Q: The target is a putative small protein from Bacteroidota: MNNTQKIVSVELPSDILLALNSNEAELKSHIKISLALRLFQQQKLTLGKAAQLAGVSRLNFEKLLAENGIPISHLDIDDVYSDSEKLL

The starting nanobody, numbered sequentially along its chain, is: QVQLQESGGGLVQAGGSLRLSCAASERNFSILSMGWYRQAPGKEREFVATIVSNGDIDYADSVKGRFTISRDNAKNTVYLQMNSLKPEDTAVYYCAAWRFTLSGFSEYWGQGTQVTVSS

The two are predicted to dock like this:
Amino acid sequence: MNNTQKIVSVELPSDILLALNSNEAELKSHIKISLALRLFQQQKLTLGKAAQLAGVSRLNFEKLLAENGIPISHLDIDDVYSDSEKLL
Amino acid sequence: QVQLQESGGGLVQAGGSLRLSCAASERNFSILSMGWYRQAPGKEREFVATIVSNGDIDYADSVKGRFTISRDNAKNTVYLQMNSLKPEDTAVYYCAAWRFTLSGFSEYWGQGTQVTVSS
């Protein structure tokens, strides 16, 4: 646990979980994944940083990108150079 | 389309244990959030436990310390270990899965498995 976590508190309607037929853990995950996908799609984050924000492995984030039709084409090259230790 | 099949229900005496399993038909099981809900006769379906794709876990207060949810992504299976069972735990237990896309949010439900806890 070497990376410091920042907590951003957001108030939501008290019935949001019922309206979504969901639970708190899923809602938290949904928020982080949604933000990560959008920021990656807008080229604001590298693949590695977006996966970190989403709270999932790089492999699982790539699966999420595929399910959402988001290409990782030329951004892959920048990630590879930034994460040289993971090259091939 | 995710198909879910629960197993492991049955009759058990109070204080006993059961382990429920839920097998999922999904190529990308590891990115699904999985959970368990239950419904007693004449009552609304209620949350029991969830384990999301990143491994975060949540429980209803009524089962904390007694139930443990886990998942095996290699077997496309989620489990609910139920210990120290009480008659109040008697219900049909449903496996649930959630798939997120930017264009939609989908929920999937199994057919349920009966758990009966006798006093």

A: All structures and binding effects here are computed rather than measured, and may be mistaken.

Q: Is Thr50Asn in the binder's CDR2 likely to improve, impair or maintain binding?

A: It is predicted to impair binding, so the start remains the running best. Thr50 rests against target Asn23. Asparagine may fit there less well, but the variant has no reliable pose to show why.

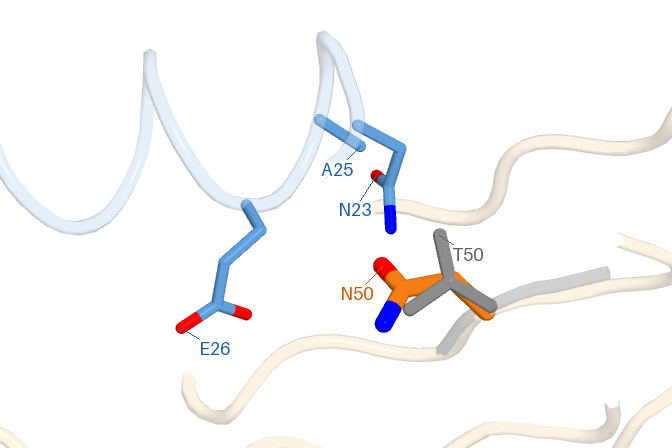
Thr50Asn is shown near target Asn23, Ala25 and Glu26, with the old side chain gray, the new one orange and target residues blue. The close-ups each come from a single predicted structure, whose polar contacts are dashed; the discussion ignores those that don't recur across predictions.

Q: Do Asn54Ser in CDR2 and Glu107Ser in CDR3 make the binder stick better?

A: Yes, predicted binding improves, and this becomes the running best. Ser54 keeps the contact with target Gly55, while Ser107 gives up a hydrogen bond to target Asn21. Elsewhere, binder Tyr37 bonds to the backbone of target Ser22, and binder Thr50 and Trp98 gain packing. Neither substitution can be credited alone.

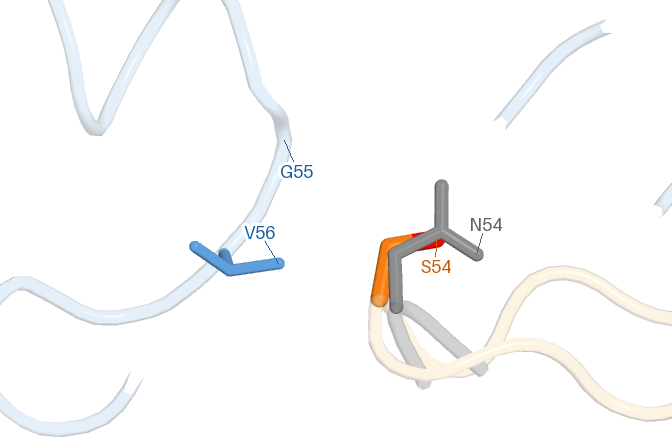
Asn54Ser is shown beside target Gly55 and Val56.

Q: With Ser53Pro in CDR2, plus Thr101Leu and Ser107Glu in CDR3, is affinity gained or lost?

A: The variant gains predicted affinity, and all three carry forward. Position 101 shifts from target Asn68 to Glu67, whose side-chain carbons may suit leucine. Pro53, like serine, only grazes the target, and the restored Glu107 makes no lasting contact.

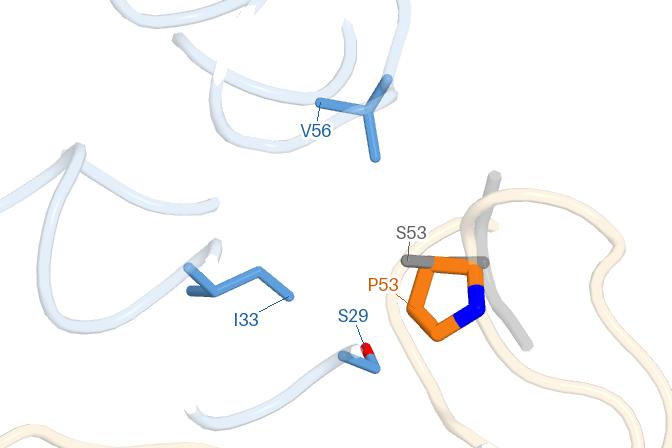
Ser53Pro is shown near target Ser29, Ile33 and Val56.

Q: How would you categorise Pro53Thr combined with Trp98Arg and Arg99Val in CDR3?

A: As affinity-neutral in the predictions, so it is not kept. Arg98 adds a salt bridge to target Glu26 and hydrogen bonds to the backbone of target Leu20 and Asn21. However, Val99 forfeits the salt bridge to target Glu67, and binder Phe100 leaves target Ser34 and Leu37. Gains and losses plausibly cancel.

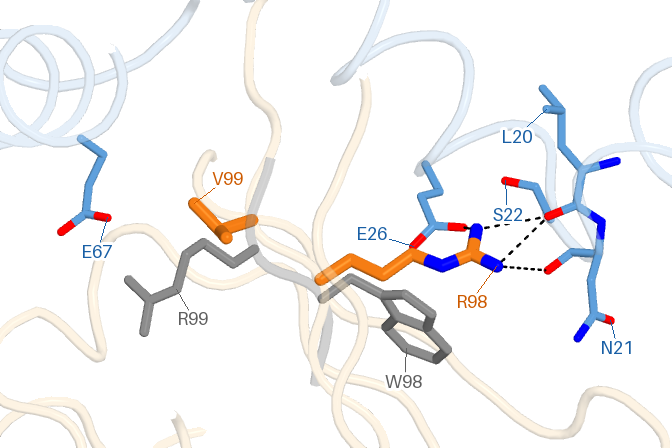
Trp98Arg and Arg99Val are shown with target Leu20, Asn21, Ser22, Glu26 and Glu67.

Q: Does Leu101Ile improve binding, or is it a liability?

A: It is a predicted liability. Leucine lies against target Glu67, whereas isoleucine only brushes Glu67 and Asn68. The two are equal in size, so branching nearer the backbone may fit less well.

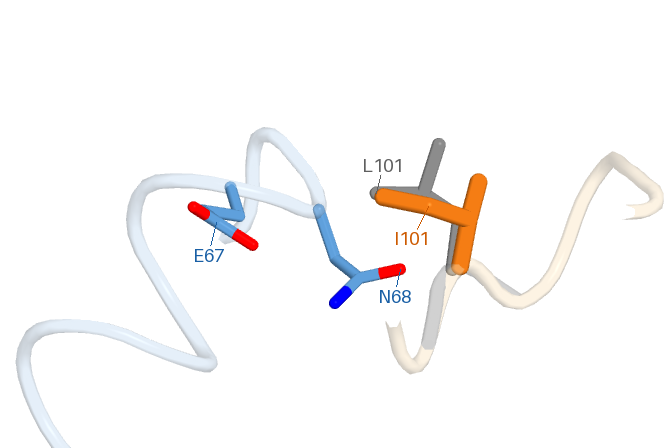
Leu101Ile is shown beside target Glu67 and Asn68.

Q: What is your estimate for Val52Leu with Asp58Lys, both in CDR2?

A: They are expected to impair binding. Leu52 loses touch with target Glu26. Lys58 removes a like-charge pairing with target Glu24 and meets Ala25, but sacrifices aspartate's hydrogen bond to the Glu24 backbone and its packing against target Asn23. Either substitution could be responsible.

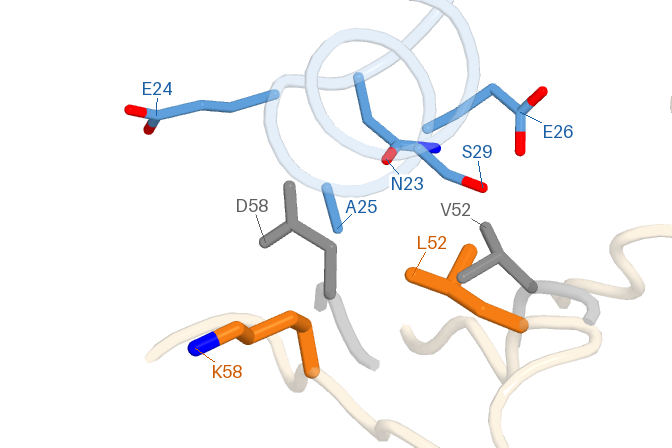
Val52Leu and Asp58Lys are shown with target Asn23, Glu24, Ala25, Glu26 and Ser29.

Q: Does Ile31Tyr in CDR1 make the binder hold more tightly?

A: No, modelled binding worsens. Isoleucine sits against target Asn60, Lys63, Leu64 and Glu67. Tyrosine hydrogen-bonds to Glu67 but leaves Asn60, and binder Asn28 and Ser30 lose their bonds to target Glu67 and Lys63. The ring may be displacing its own loop.

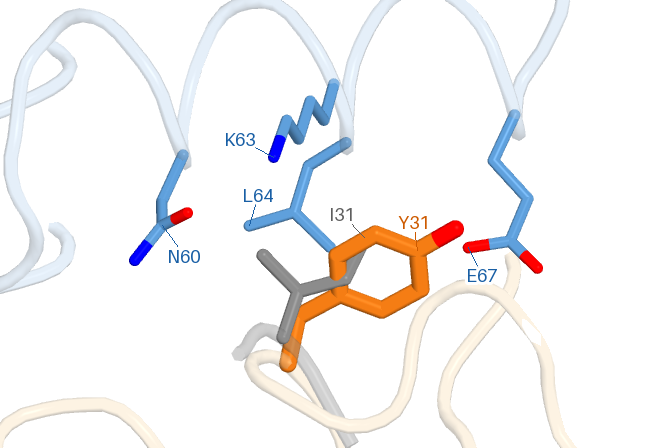
Ile31Tyr is shown against target Asn60, Lys63, Leu64 and Glu67.

Q: Does the variant with Ile31Phe and Thr50Lys gain or lose affinity against the running best?

A: It loses a great deal of predicted affinity. Both substitutions enlarge residues already touching the target, Ile31 at the helix around target Leu64 and Thr50 at target Asn23 and Glu26. Crowding is plausible, but there is no dependable pose to confirm it.

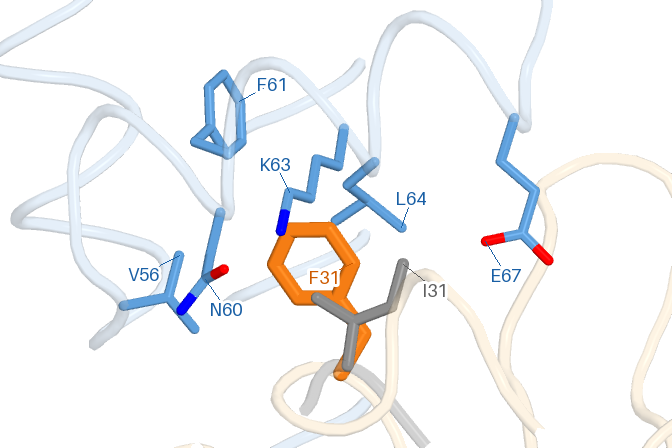
Ile31Phe is shown among target Val56, Asn60, Phe61, Lys63, Leu64 and Glu67.

Q: Is Val52Thr affinity-enhancing, affinity-reducing or affinity-neutral?

A: Affinity-reducing, as computed. Both side chains touch target Ala25, Glu26 and Ser29, so the contacts alone don't explain it. Threonine swaps a methyl for a hydroxyl, which may be costly to shield from water.

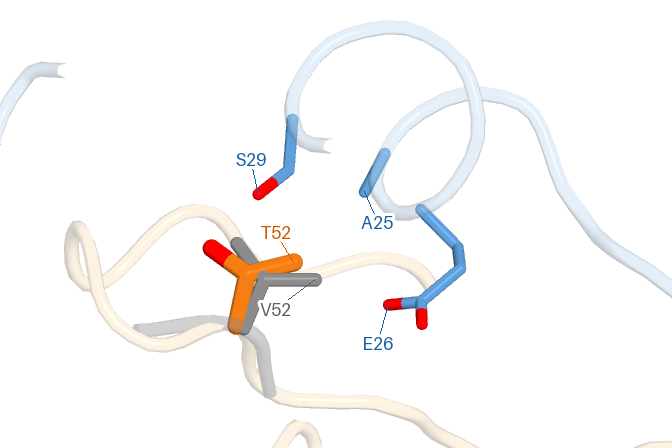
Val52Thr is shown against target Ala25, Glu26 and Ser29.

Q: Are Val52Tyr, Ser54Ile and CDR3's Phe105Ser together an improvement or a liability?

A: A large predicted liability, with no trustworthy pose. Bulkier residues replace Val52 at the helix around target Ala25 and Ser54 at target Gly55, while Ser105 lacks the ring that lies against target His30. Any of these could contribute.

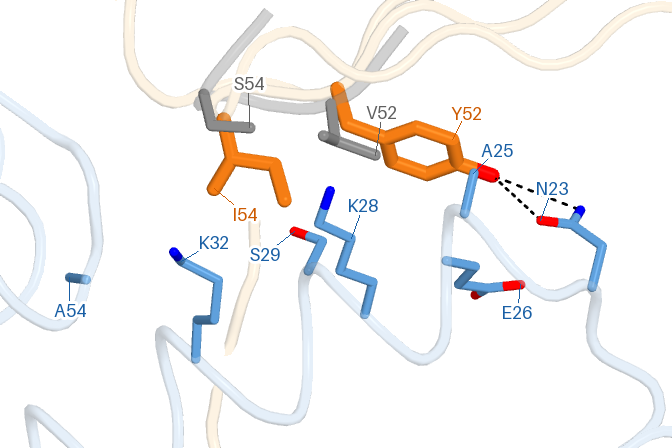
Val52Tyr and Ser54Ile are shown with target Asn23, Ala25, Glu26, Lys28, Ser29, Lys32 and Ala54.

Q: Would Asn28Arg in CDR1 improve, impair or maintain binding?

A: It is predicted to impair it. Arginine keeps contact with target Lys63 and replaces a hydrogen bond to target Glu67 with a salt bridge. That looks favorable, but restraining a long side chain beside the positive Lys63 may cost more than it returns.

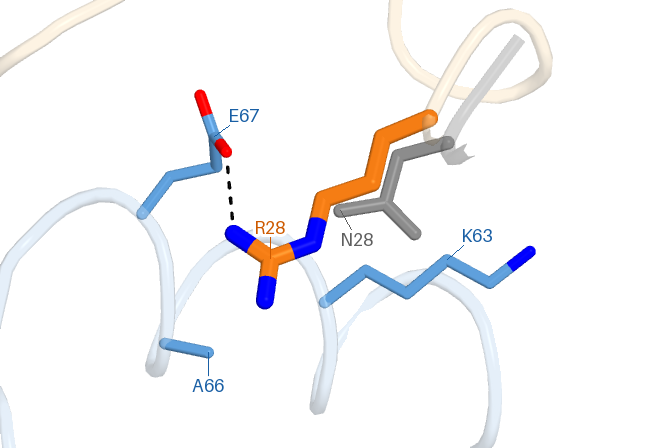
Asn28Arg is shown near target Lys63, Ala66 and Glu67.

Q: Do Ile31Val, Arg99Gln and Leu101Arg make the binder stick better?

A: No, predicted binding stays roughly level, and the running best stands. Val31 no longer reaches target Lys63 or Glu67, Gln99 loses the salt bridge to Glu67, and Arg101 only skims the surface. New hydrogen bonds from binder Tyr37 to target Asn23 and binder Trp98 to target Asn21 may compensate.

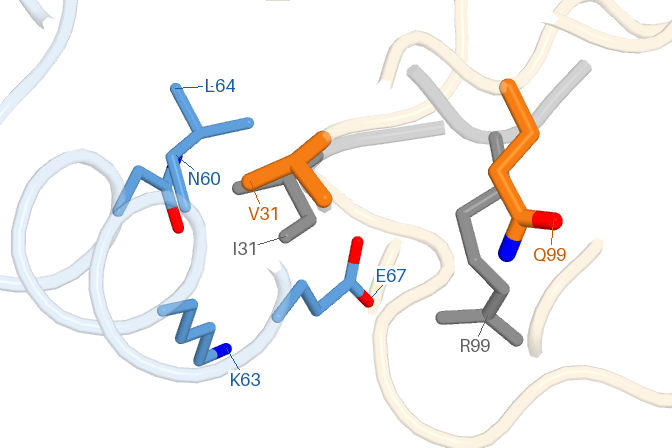
Ile31Val and Arg99Gln are shown with target Asn60, Lys63, Leu64 and Glu67.

Q: Does Trp98Lys gain or lose affinity?

A: It gains predicted affinity and becomes the running best. Tryptophan simply leans on target Glu26. Lysine keeps that packing, adds a salt bridge to it and hydrogen-bonds to the backbone of target Asn21. A positive charge seems to suit this acidic spot, and the accompanying substitutions may have masked a similar benefit from Arg98.

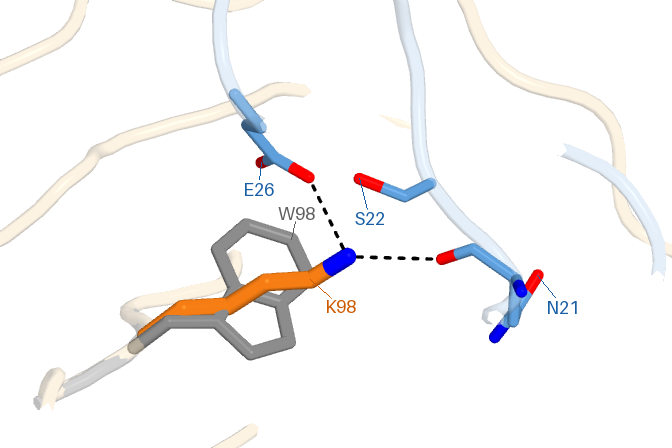
Trp98Lys is shown beside target Asn21, Ser22 and Glu26.

Q: Which category fits Asn28Asp with Val52Gln?

A: Affinity-reducing, by prediction. Asp28 forms a salt bridge with target Lys63, but trades the hydrogen bond to target Glu67 for a like-charge encounter. Gln52 keeps valine's partners while bringing a polar amide among them. Their effects cannot be separated.

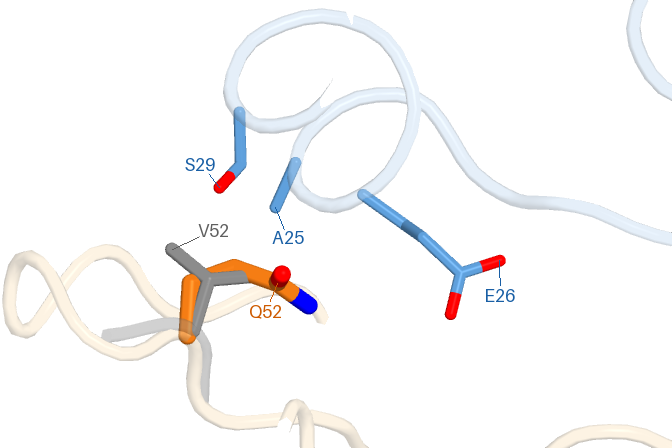
Val52Gln is shown against target Ala25, Glu26 and Ser29.

Q: Does Ser33Arg in CDR1 help binding, or is it a liability?

A: Neither; it is modelled as neutral and is not kept. Serine hardly reaches target Glu26, while arginine forms a salt bridge with it. But binder Lys98 loses its bond to target Asn21, and binder Thr50 and Val52 lose some packing, suggesting competition for space around that glutamate.

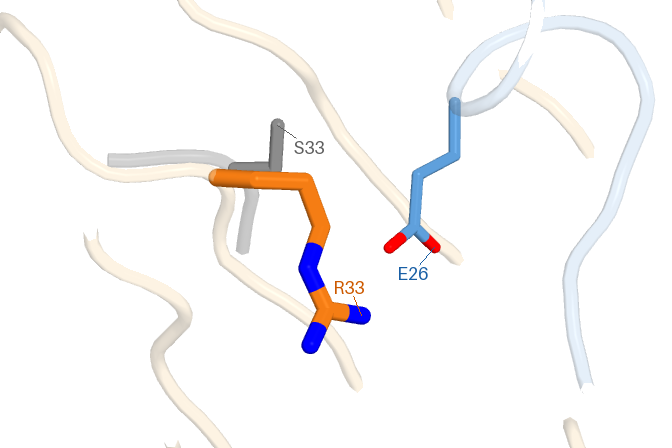
Ser33Arg is shown beside target Glu26.

Q: What do you estimate for Ile31Leu with Arg99His and Leu102Tyr in CDR3?

A: They are predicted to impair binding severely. Leu31 keeps isoleucine's partners, but His99 reduces the salt bridge with target Glu67 to a hydrogen bond. Tyr102 hydrogen-bonds to target Arg38 and Gln41 while giving up leucine's packing against target Ser34, Leu37 and Arg38. The new polar bonds probably fail to repay these losses.

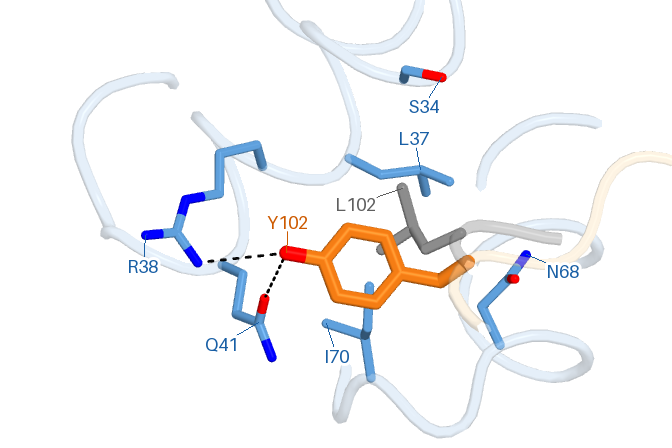
Leu102Tyr is shown among target Ser34, Leu37, Arg38, Gln41, Asn68 and Ile70.

Q: With binder Lys98 in place, does Val52Thr make the binder stick better?

A: No, predicted binding is again worse. Threonine still touches target Ala25 and Ser29, but now loses Glu26. The repeat supports a preference for a nonpolar side chain here.

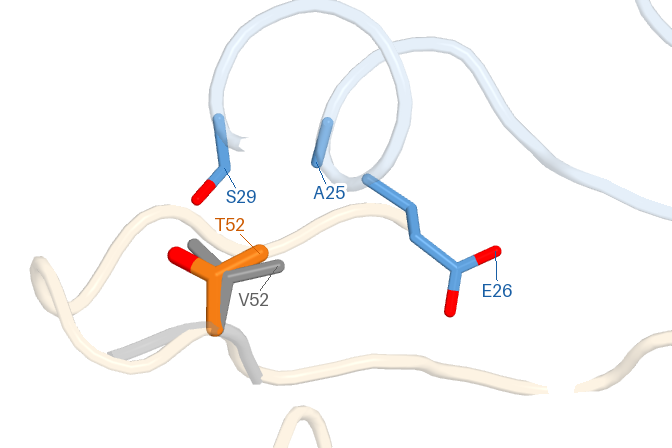
Val52Thr is shown with target Ala25, Glu26 and Ser29.

Q: Which design ranks best overall?

A: The one carrying Ser53Pro, Asn54Ser, Trp98Lys and Thr101Leu. It has a confidently modelled interface and is predicted to bind far better than the start: QVQLQESGGGLVQAGGSLRLSCAASERNFSILSMGWYRQAPGKEREFVATIVPSGDIDYADSVKGRFTISRDNAKNTVYLQMNSLKPEDTAVYYCAAKRFLLSGFSEYWGQGTQVTVSS

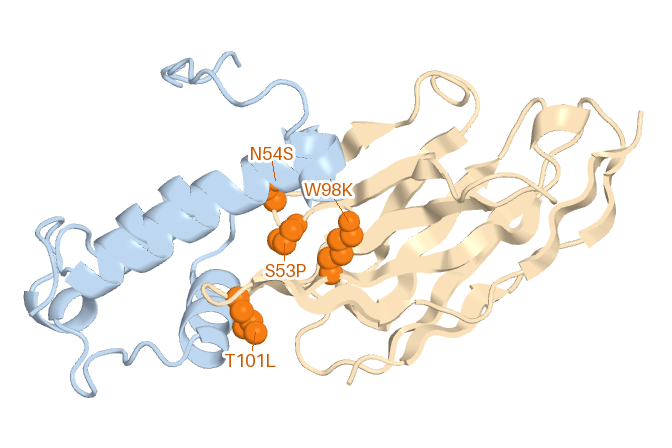
The whole final complex is shown with the target pale blue, the binder pale orange and side chains that differ from the start as orange spheres.

Q: What does this target want from a binder?

A: The predictions favor positive side chains facing its exposed glutamates: binder Lys98 at target Glu26, the clearest single gain, and Arg99 at target Glu67, though that one can be replaced in some combinations. Further salt bridges from binder positions 28 and 33 bring no predicted benefit.

They also favor well-fitted nonpolar residues on the target's helices: binder Ile31 at target Leu64, Val52 at target Ala25 and Ser29, and Leu101 at target Glu67. Binder Phe100, Leu102 and Phe105 cover the helix from target His30 to Arg38, though none is varied alone. Small polar residues at binder positions 28, 30 and 58 supply hydrogen bonds.

The predictions argue against an aromatic ring at binder position 31, a polar group at 52, isoleucine at 101, and replacing Thr50 or Asn28. Here a new hydrogen bond or salt bridge seems to offer little when it disturbs the contacts around it.